The starting design was a helical minibinder of 76 residues that had no reliably predicted position on its target, a cyclic nucleotide-binding domain-containing protein. All structures and binding outcomes here were computed, and none was measured.

Target sequence: MKKVALTEAFASFDEHWSPRLAGELNGQAVKLAKVEGEFVWHQHEDADELFLVTSGELRIEFQHESDVVLQEGEFVIVPQGIEHRPVAENEAKILLFEPSETRNTGNVETEQTRTELKEIE

Starting design: GKSLDEVLKELEEEIFKSKSKKELADIIERRYEEHEGDSKQADVMEFLKDKAKKYIENGDDFEDIRDKIKSIIQMM

In silico complex, binder last:
Amino acid sequence: MKKVALTEAFASFDEHWSPRLAGELNGQAVKLAKVEGEFVWHQHEDADELFLVTSGELRIEFQHESDVVLQEGEFVIVPQGIEHRPVAENEAKILLFEPSETRNTGNVETEQTRTELKEIE
Amino acid sequence: GKSLDEVLKELEEEIFKSKSKKELADIIERRYEEHEGDSKQADVMEFLKDKAKKYIENGDDFEDIRDKIKSIIQMM
Repeated sequence: MKKVALTEAFASFDEHWSPRLAGELNGQAVKLAKVEGEFVWHQHEDADELFLVTSGELRIEFQHESDVVLQEGEFVIVPQGIEHRPVAENEAKILLFEPSETRNTGNVETEQTRTELKEIE
Repeated sequence: GKSLDEVLKELEEEIFKSKSKKELADIIERRYEEHEGDSKQADVMEFLKDKAKKYIENGDDFEDIRDKIKSIIQMM
């Protein structure tokens, strides 16, 4: 069991759009990411995804619904199958919660150490 | 055709097995060319191509570039 201090965890990497695995529970992954600019429109067929803003502001654009703007301390759960595009005009620090990559690819154990998410340091 | 999820899973495996900056860039470029006529898949491949090009131009280590591209795919 390891405590994660988010300020220290985010300080350990600089890359944008490059999530780091902070922990796993019940087959779900807690991921941390720094984001700035516009991502690509995408969706997850089989998974809901939680976006929590820990610093800055994140707008999540939707094709058929109003955009959601998240401030520090706010989250939204994007249901499976809903196309969305995260946008941050300035760097935002976010926590993601979604099914573990390990559970989705659990049949490739000898290769997983090189294909798994980088962990926080 | 294959779904975007299937293409991304295949791409992730190809990127994992790549052994050089040139090989990684060639894989992404090929996928971009294969999907040029499908606007959603083309947008995704273009995003990945642009990121890989930027990391290569910055002089990042090959293994770091591979890991960063994989991480971006994992956000999709």

Each design was made from the best one so far, the incumbent, and compared with it.

## Design 1: positions 47 and 71

Binder phenylalanine 47 went to valine in helix 3, and serine 71 to glycine in helix 4. Neither had assignable contacts. In this binder, the pair reduced predicted binding and was dropped. The variant could not be placed on the target either, so contacts offered no explanation.

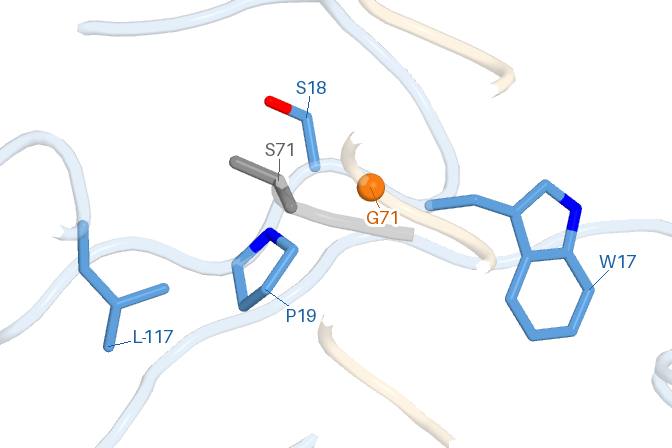
Serine 71 to glycine, with the old side chain gray, the new residue orange, and target Trp17, Ser18, Pro19 and Leu117 blue. Dashes in these pictures mark polar contacts in a single prediction; the text goes by what most predictions agree on, which may be fewer bonds.

## Design 2: position 67

Binder aspartate 67, in helix 4 with no known partner, went to glutamine. The computed verdict was neutral. Removing the charge left the binder's position unresolved, and the starting design remained the incumbent.

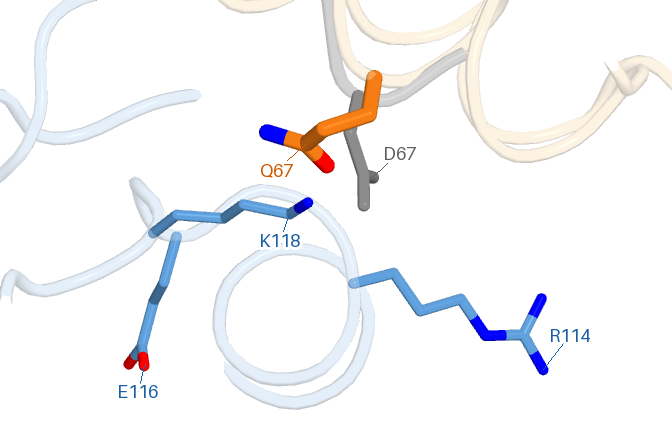
Aspartate 67 to glutamine, with target Arg114, Glu116 and Lys118.

## Design 3: positions 5, 55, 66 and 74

The still unplaced binder took four mutations: aspartate 5 to isoleucine, tyrosine 55 to histidine, arginine 66 to lysine and glutamine 74 to leucine. Relative to the incumbent, the set was predicted to be neutral for binding. No defined interface emerged, and none was kept.

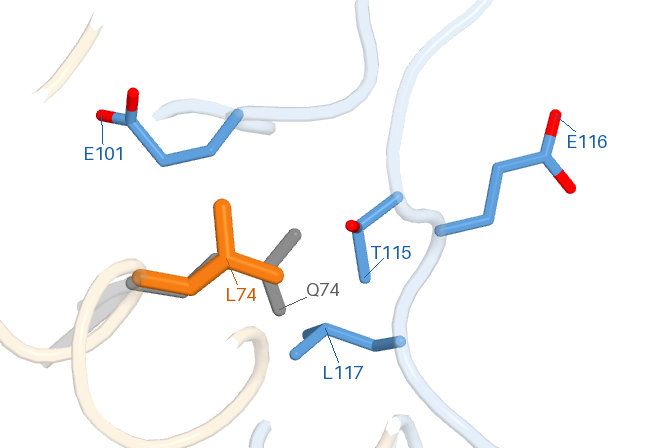
Glutamine 74 to leucine, with target Glu101, Thr115, Glu116 and Leu117.

## Design 4: positions 17 and 68

Binder lysine 17 went to glutamate in helix 1, and lysine 68 to leucine in helix 4. Neither lysine had known contacts. With both mutations, the binder was expected to bind as before. Leu68 lay against target Glu15 and Glu17 found no lasting partner. The new contact apparently added little, and the pair was set aside.

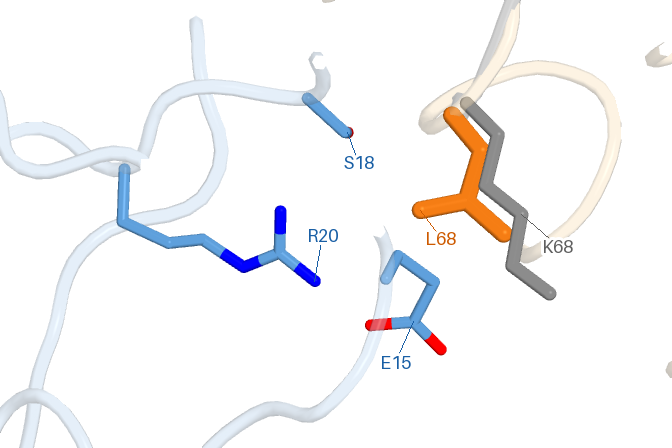
Lysine 68 to leucine, with target Glu15, Ser18 and Arg20.

## Design 5: position 41

Binder glutamine 41, in helix 3 and without assignable contacts, went to histidine. In this binder, the mutation boosted predicted binding, and the design became the incumbent. The binder now had a defined position, yet His41 made no consistent contact with the target. The contacts did not explain the gain, which may have been indirect.

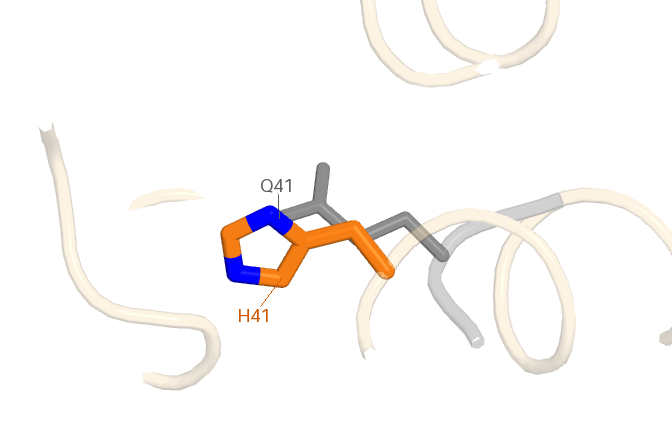
Glutamine 41 to histidine, with no target residue near enough to draw.

## Design 6: positions 35 and 76

Binder histidine 35 went to glutamine, and methionine 76 to alanine. His35, in helix 2, had no regular target partner. The terminal Met76 rested on target Phe39 and Val40, and its backbone hydrogen-bonded to His44. The computed verdict was a loss, and the incumbent stayed. The variant had no dependable placement, plausibly because alanine was too short to cover that hydrophobic patch, though neither mutation was tested alone.

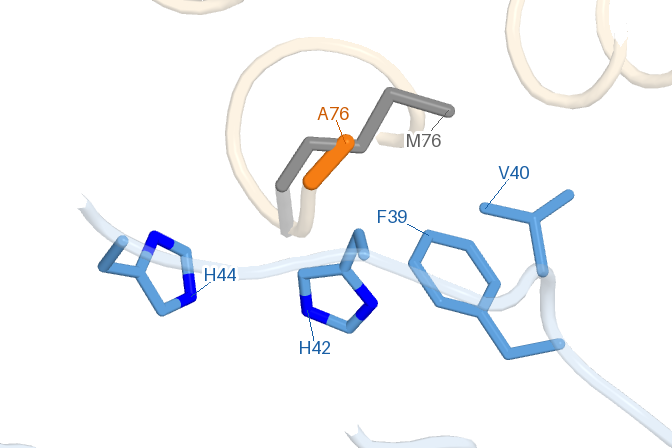
Methionine 76 to alanine, with target Phe39, Val40, His42 and His44.

## Design 7: positions 5 and 70

Binder aspartate 5, near the similarly charged target Glu45 and Asp46, went to leucine. Lysine 70, which lay against target Thr115, went to glutamine. The pair was predicted to be neutral relative to the incumbent and was not kept. Leu5 had no stable contact, Gln70 only grazed target Arg114 and Thr115, and binder Met76 left target Val40. Lost packing may have offset any relief of repulsion.

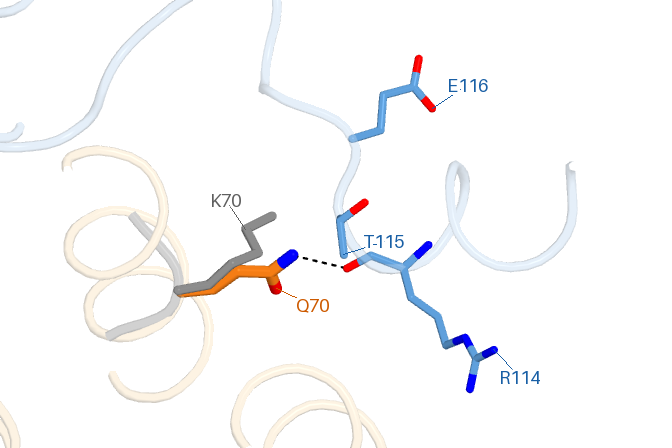
Lysine 70 to glutamine, with target Arg114, Thr115 and Glu116.

## Design 8: positions 13 and 16

In binder helix 1, glutamate 13 went to leucine and phenylalanine 16 to methionine. Neither had consistently touched the target. With these in place, modelled binding was about as before, and the incumbent stood. Both new residues brushed target Thr115, and Leu13 also Thr113, probably too lightly to matter. Binder Gln74 lost its hydrogen bond to the Thr115 backbone.

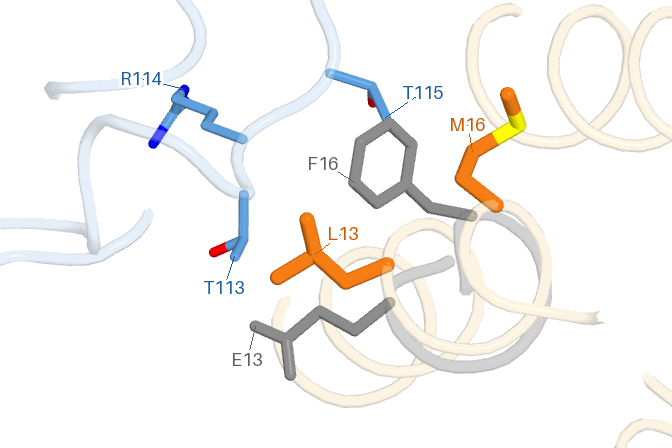
Glutamate 13 to leucine and phenylalanine 16 to methionine, with target Thr113, Arg114 and Thr115.

## Design 9: positions 5 and 71

Binder aspartate 5, near target Glu45 and Asp46, again went to leucine. Serine 71, which touched and hydrogen-bonded to target Ser18, went to threonine. In this binder, the pair reduced predicted binding and was discarded. The variant could no longer be placed reliably. Since Leu5 had been tolerated in design 7, threonine was the likelier cause, its extra methyl perhaps crowding a close approach to the target.

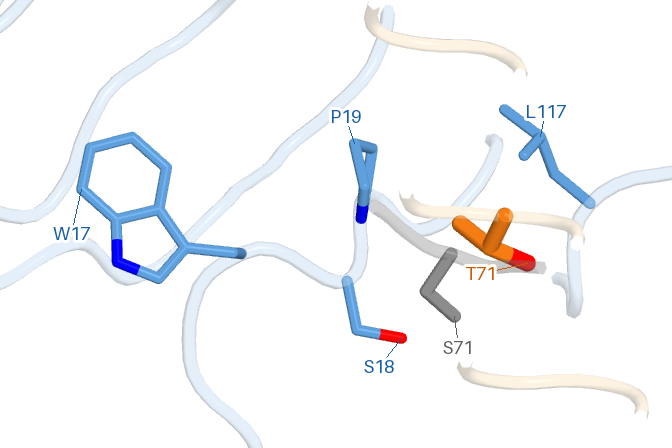
Serine 71 to threonine, with target Trp17, Ser18, Pro19 and Leu117.

## Design 10: positions 12 and 75

Binder glutamate 12, which skimmed target Thr115, went to tyrosine. Methionine 75, nestled among target Trp17, Pro19, Ala33, Phe39 and Leu96, went to tryptophan. The computed verdict was neutral, and neither was kept.

Trp75 retained those partners, added target Val35 and Ile94, and hydrogen-bonded to Glu49. The binder shifted, with Tyr12 meeting target Thr105 and other helix 1 residues reaching Asn104 and Gly106. However, binder Asp67 lost its salt bridge to target Lys118, and binder Lys70 and Gln74 lost their hold on Thr115. The gains and losses seemingly cancelled.

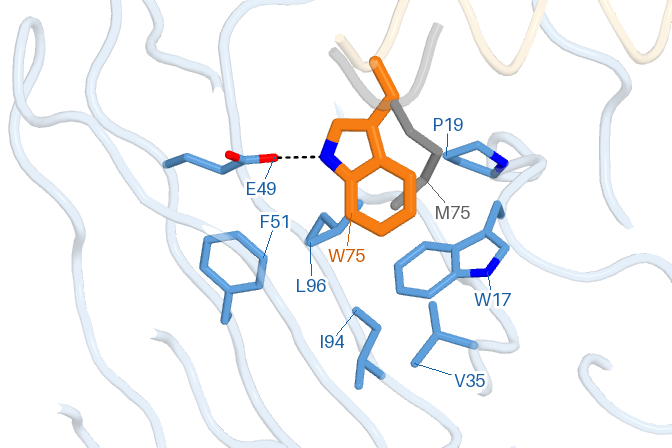
Methionine 75 to tryptophan, with target Trp17, Pro19, Val35, Glu49, Phe51, Ile94 and Leu96.

## Design 11: positions 72 and 76

Binder isoleucine 72, which lay on target Phe39, went to phenylalanine. Methionine 76, on target Phe39 and Val40, went to leucine. The pair was predicted to be strongly beneficial for binding, and this design replaced the incumbent.

Phe72 reached target Trp17 as well as Phe39. Leu76 sat against Phe39 and His42 and kept the backbone hydrogen bond to His44. Elsewhere, binder Asp5 gained a hydrogen bond to His44, binder Asp43 approached the like-charged target Glu83, and binder Asp67 lost its salt bridge. Fuller coverage of the target's aromatic residues probably drove the gain, though neither mutation could be credited separately.

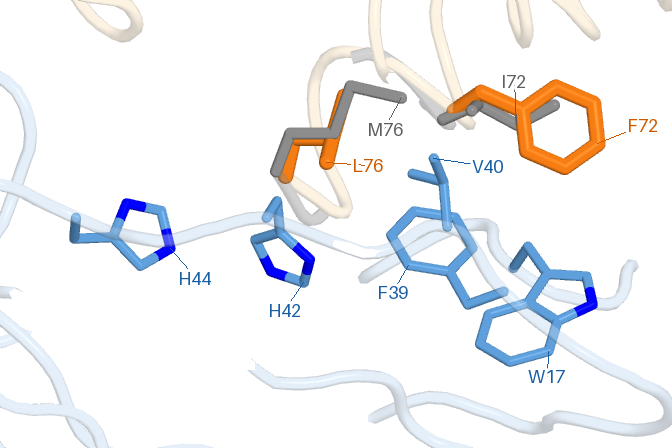
Methionine 76 to leucine and isoleucine 72 to phenylalanine, with target Trp17, Phe39, Val40, His42 and His44.

## Design 12: positions 6 and 16

Binder glutamate 6, which had no regular partner, went to glutamine. Phenylalanine 16, by now resting on target Thr115, went to leucine. Once mutated, the binder was expected to bind as before, so the incumbent stayed. Gln6 remained unengaged, Leu16 only grazed Thr115, and binder Gln74 gained a hydrogen bond to the target Glu116 backbone. As in design 8, the ring at position 16 appeared dispensable.

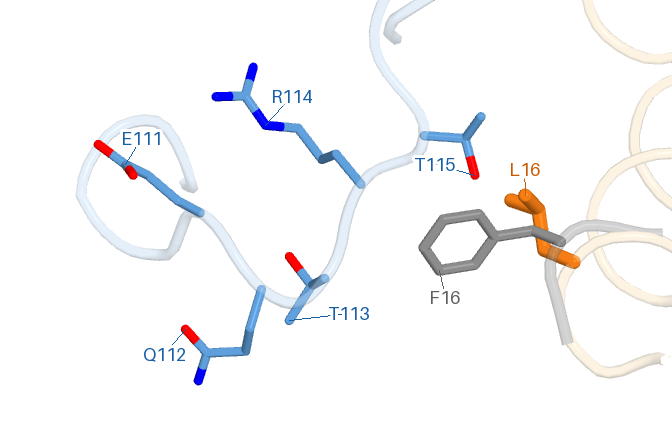
Phenylalanine 16 to leucine, with target Glu111 through Thr115.

## Design 13: positions 5, 47, 64 and 71

Binder aspartate 5 went to lysine, phenylalanine 47 to tryptophan, aspartate 64 to threonine and serine 71 to glycine. Asp5 had hydrogen-bonded to target His44 and Ser71 to target Ser18. Phe47 had lain on target Phe39 and Val40, while Asp64 had no lasting contact. In this binder, the set boosted predicted binding, and all four were carried forward.

Trp47 covered the same partners with a larger ring, and Gly71 lightly touched target Trp17, Ser18 and Pro19. Lys5 brushed target Glu101, Thr64 stayed unengaged, and binder Asp43 was no longer near target Glu83. Broader packing and less negative charge facing an acidic target may both have helped, but no mutation was isolated. Gly71 had also featured in the loss in design 1, there alongside valine at 47.

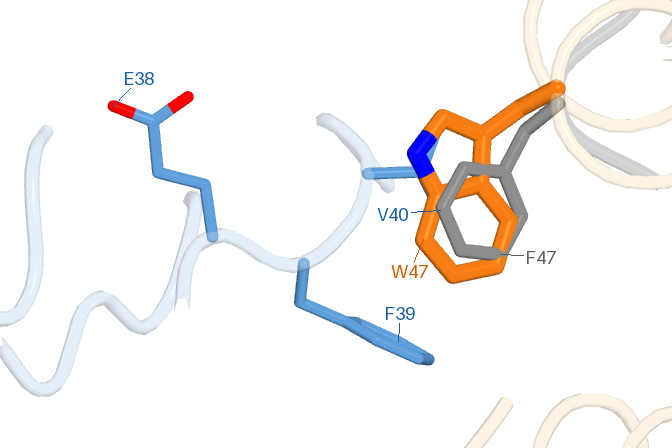
Phenylalanine 47 to tryptophan, with target Glu38, Phe39 and Val40.

## Design 14: positions 31 and 43

Binder arginine 31, in helix 2 without a regular target partner, went to phenylalanine. Aspartate 43, which skimmed target Val40 from helix 3, went to asparagine. The computed verdict was a gain, making this the incumbent. Asn43 hydrogen-bonded to the backbone of target Trp41, whereas Phe31 found no partner. An amide can donate a hydrogen bond where a carboxylate cannot, which suggests a reason, but a contribution from Phe31 was not excluded.

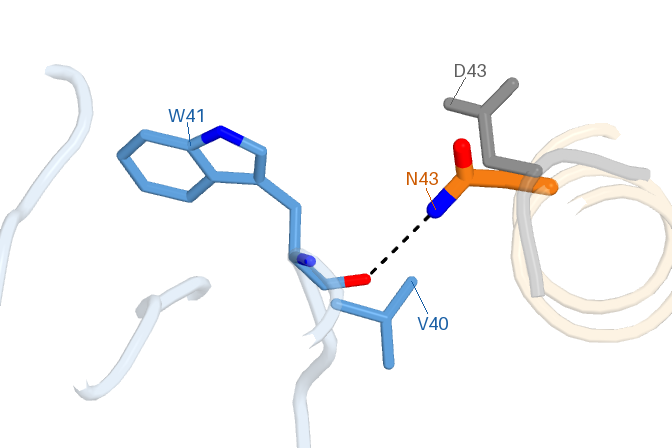
Aspartate 43 to asparagine, with target Val40 and Trp41.

## Design 15: positions 72 and 75

Binder phenylalanine 72, on target Trp17 and Phe39, went to leucine. Methionine 75, in the pocket those residues formed with Pro19, Ala33 and Leu96, went to glutamate. Relative to the incumbent, the pair was predicted to be severely detrimental to binding and was rejected. No trustworthy placement remained. Burying a charge in a largely hydrophobic pocket was probably costly, and losing the aromatic ring may have been too.

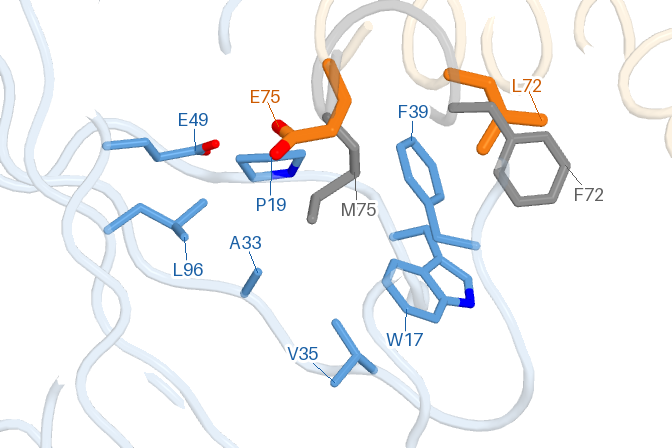
Methionine 75 to glutamate and phenylalanine 72 to leucine, with target Trp17, Pro19, Ala33, Val35, Phe39, Glu49 and Leu96.

## Design 16: positions 12 and 40

Binder glutamate 12, against target Thr115, went to aspartate, and lysine 40, against target Gln43, to leucine. With both in place, modelled binding was about as before, and the incumbent stood. Asp12 lost its contact, while Leu40 still met Gln43, suggesting that this contact needed no charge. Binder His41 and the Leu4 backbone gained hydrogen bonds to target Glu45, and binder Glu13 reached target Gln112, without evident net benefit.

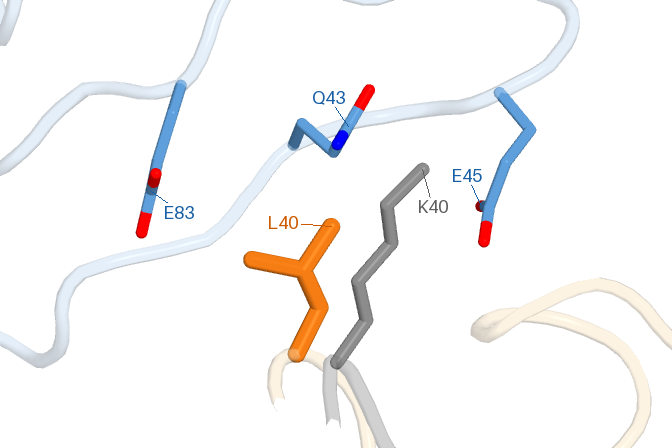
Lysine 40 to leucine, with target Gln43, Glu45 and Glu83.

## The best design and what the predictions favor

Design 14 was the best overall, combining the mutations of designs 5, 11, 13 and 14. It had a confidently modelled interface and was predicted to bind far better than the start.

Final design: GKSLKEVLKELEEEIFKSKSKKELADIIERFYEEHEGDSKHANVMEWLKDKAKKYIENGDDFETIRDKIKGFIQML

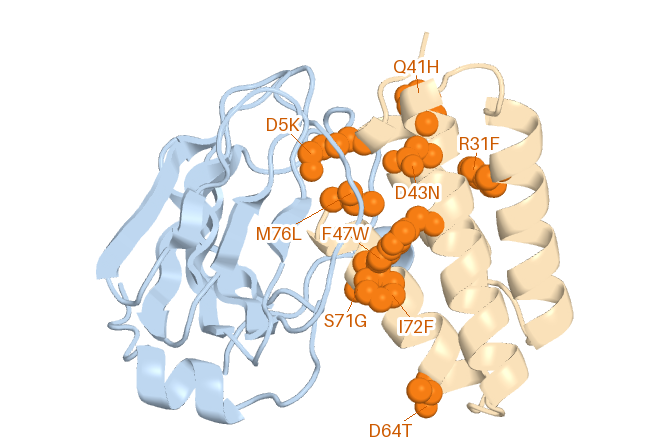
The final complex, with the target pale blue, the binder pale orange and side chains that differ from the start as orange spheres.

The predictions favored a hydrophobic cluster around target Trp17 and Phe39. On the binder, this meant methionine at 75 reaching into the pocket toward Ala33 and Leu96, aromatic rings at 72 and 47, and leucine at 76 with its backbone bonded to target His44. Neutral amides bordered the cluster, with binder Asn43 and Gln74 hydrogen-bonding to the backbones of target Trp41 and Thr115. Histidine at binder position 41 helped for reasons the contacts did not reveal, while the contacts from positions 12, 16, 40 and 70 tolerated change.

The predictions disfavored a charge at 75 combined with loss of the ring at 72, and designs carrying a smaller side chain at 47 or 76, or threonine at 71 instead of serine or glycine. Each of these warnings came from paired mutations, so the blame was inferred. Extra bulk at 75 brought no net predicted gain when it came with a shifted binder and lost contacts to the target's C-terminal loop.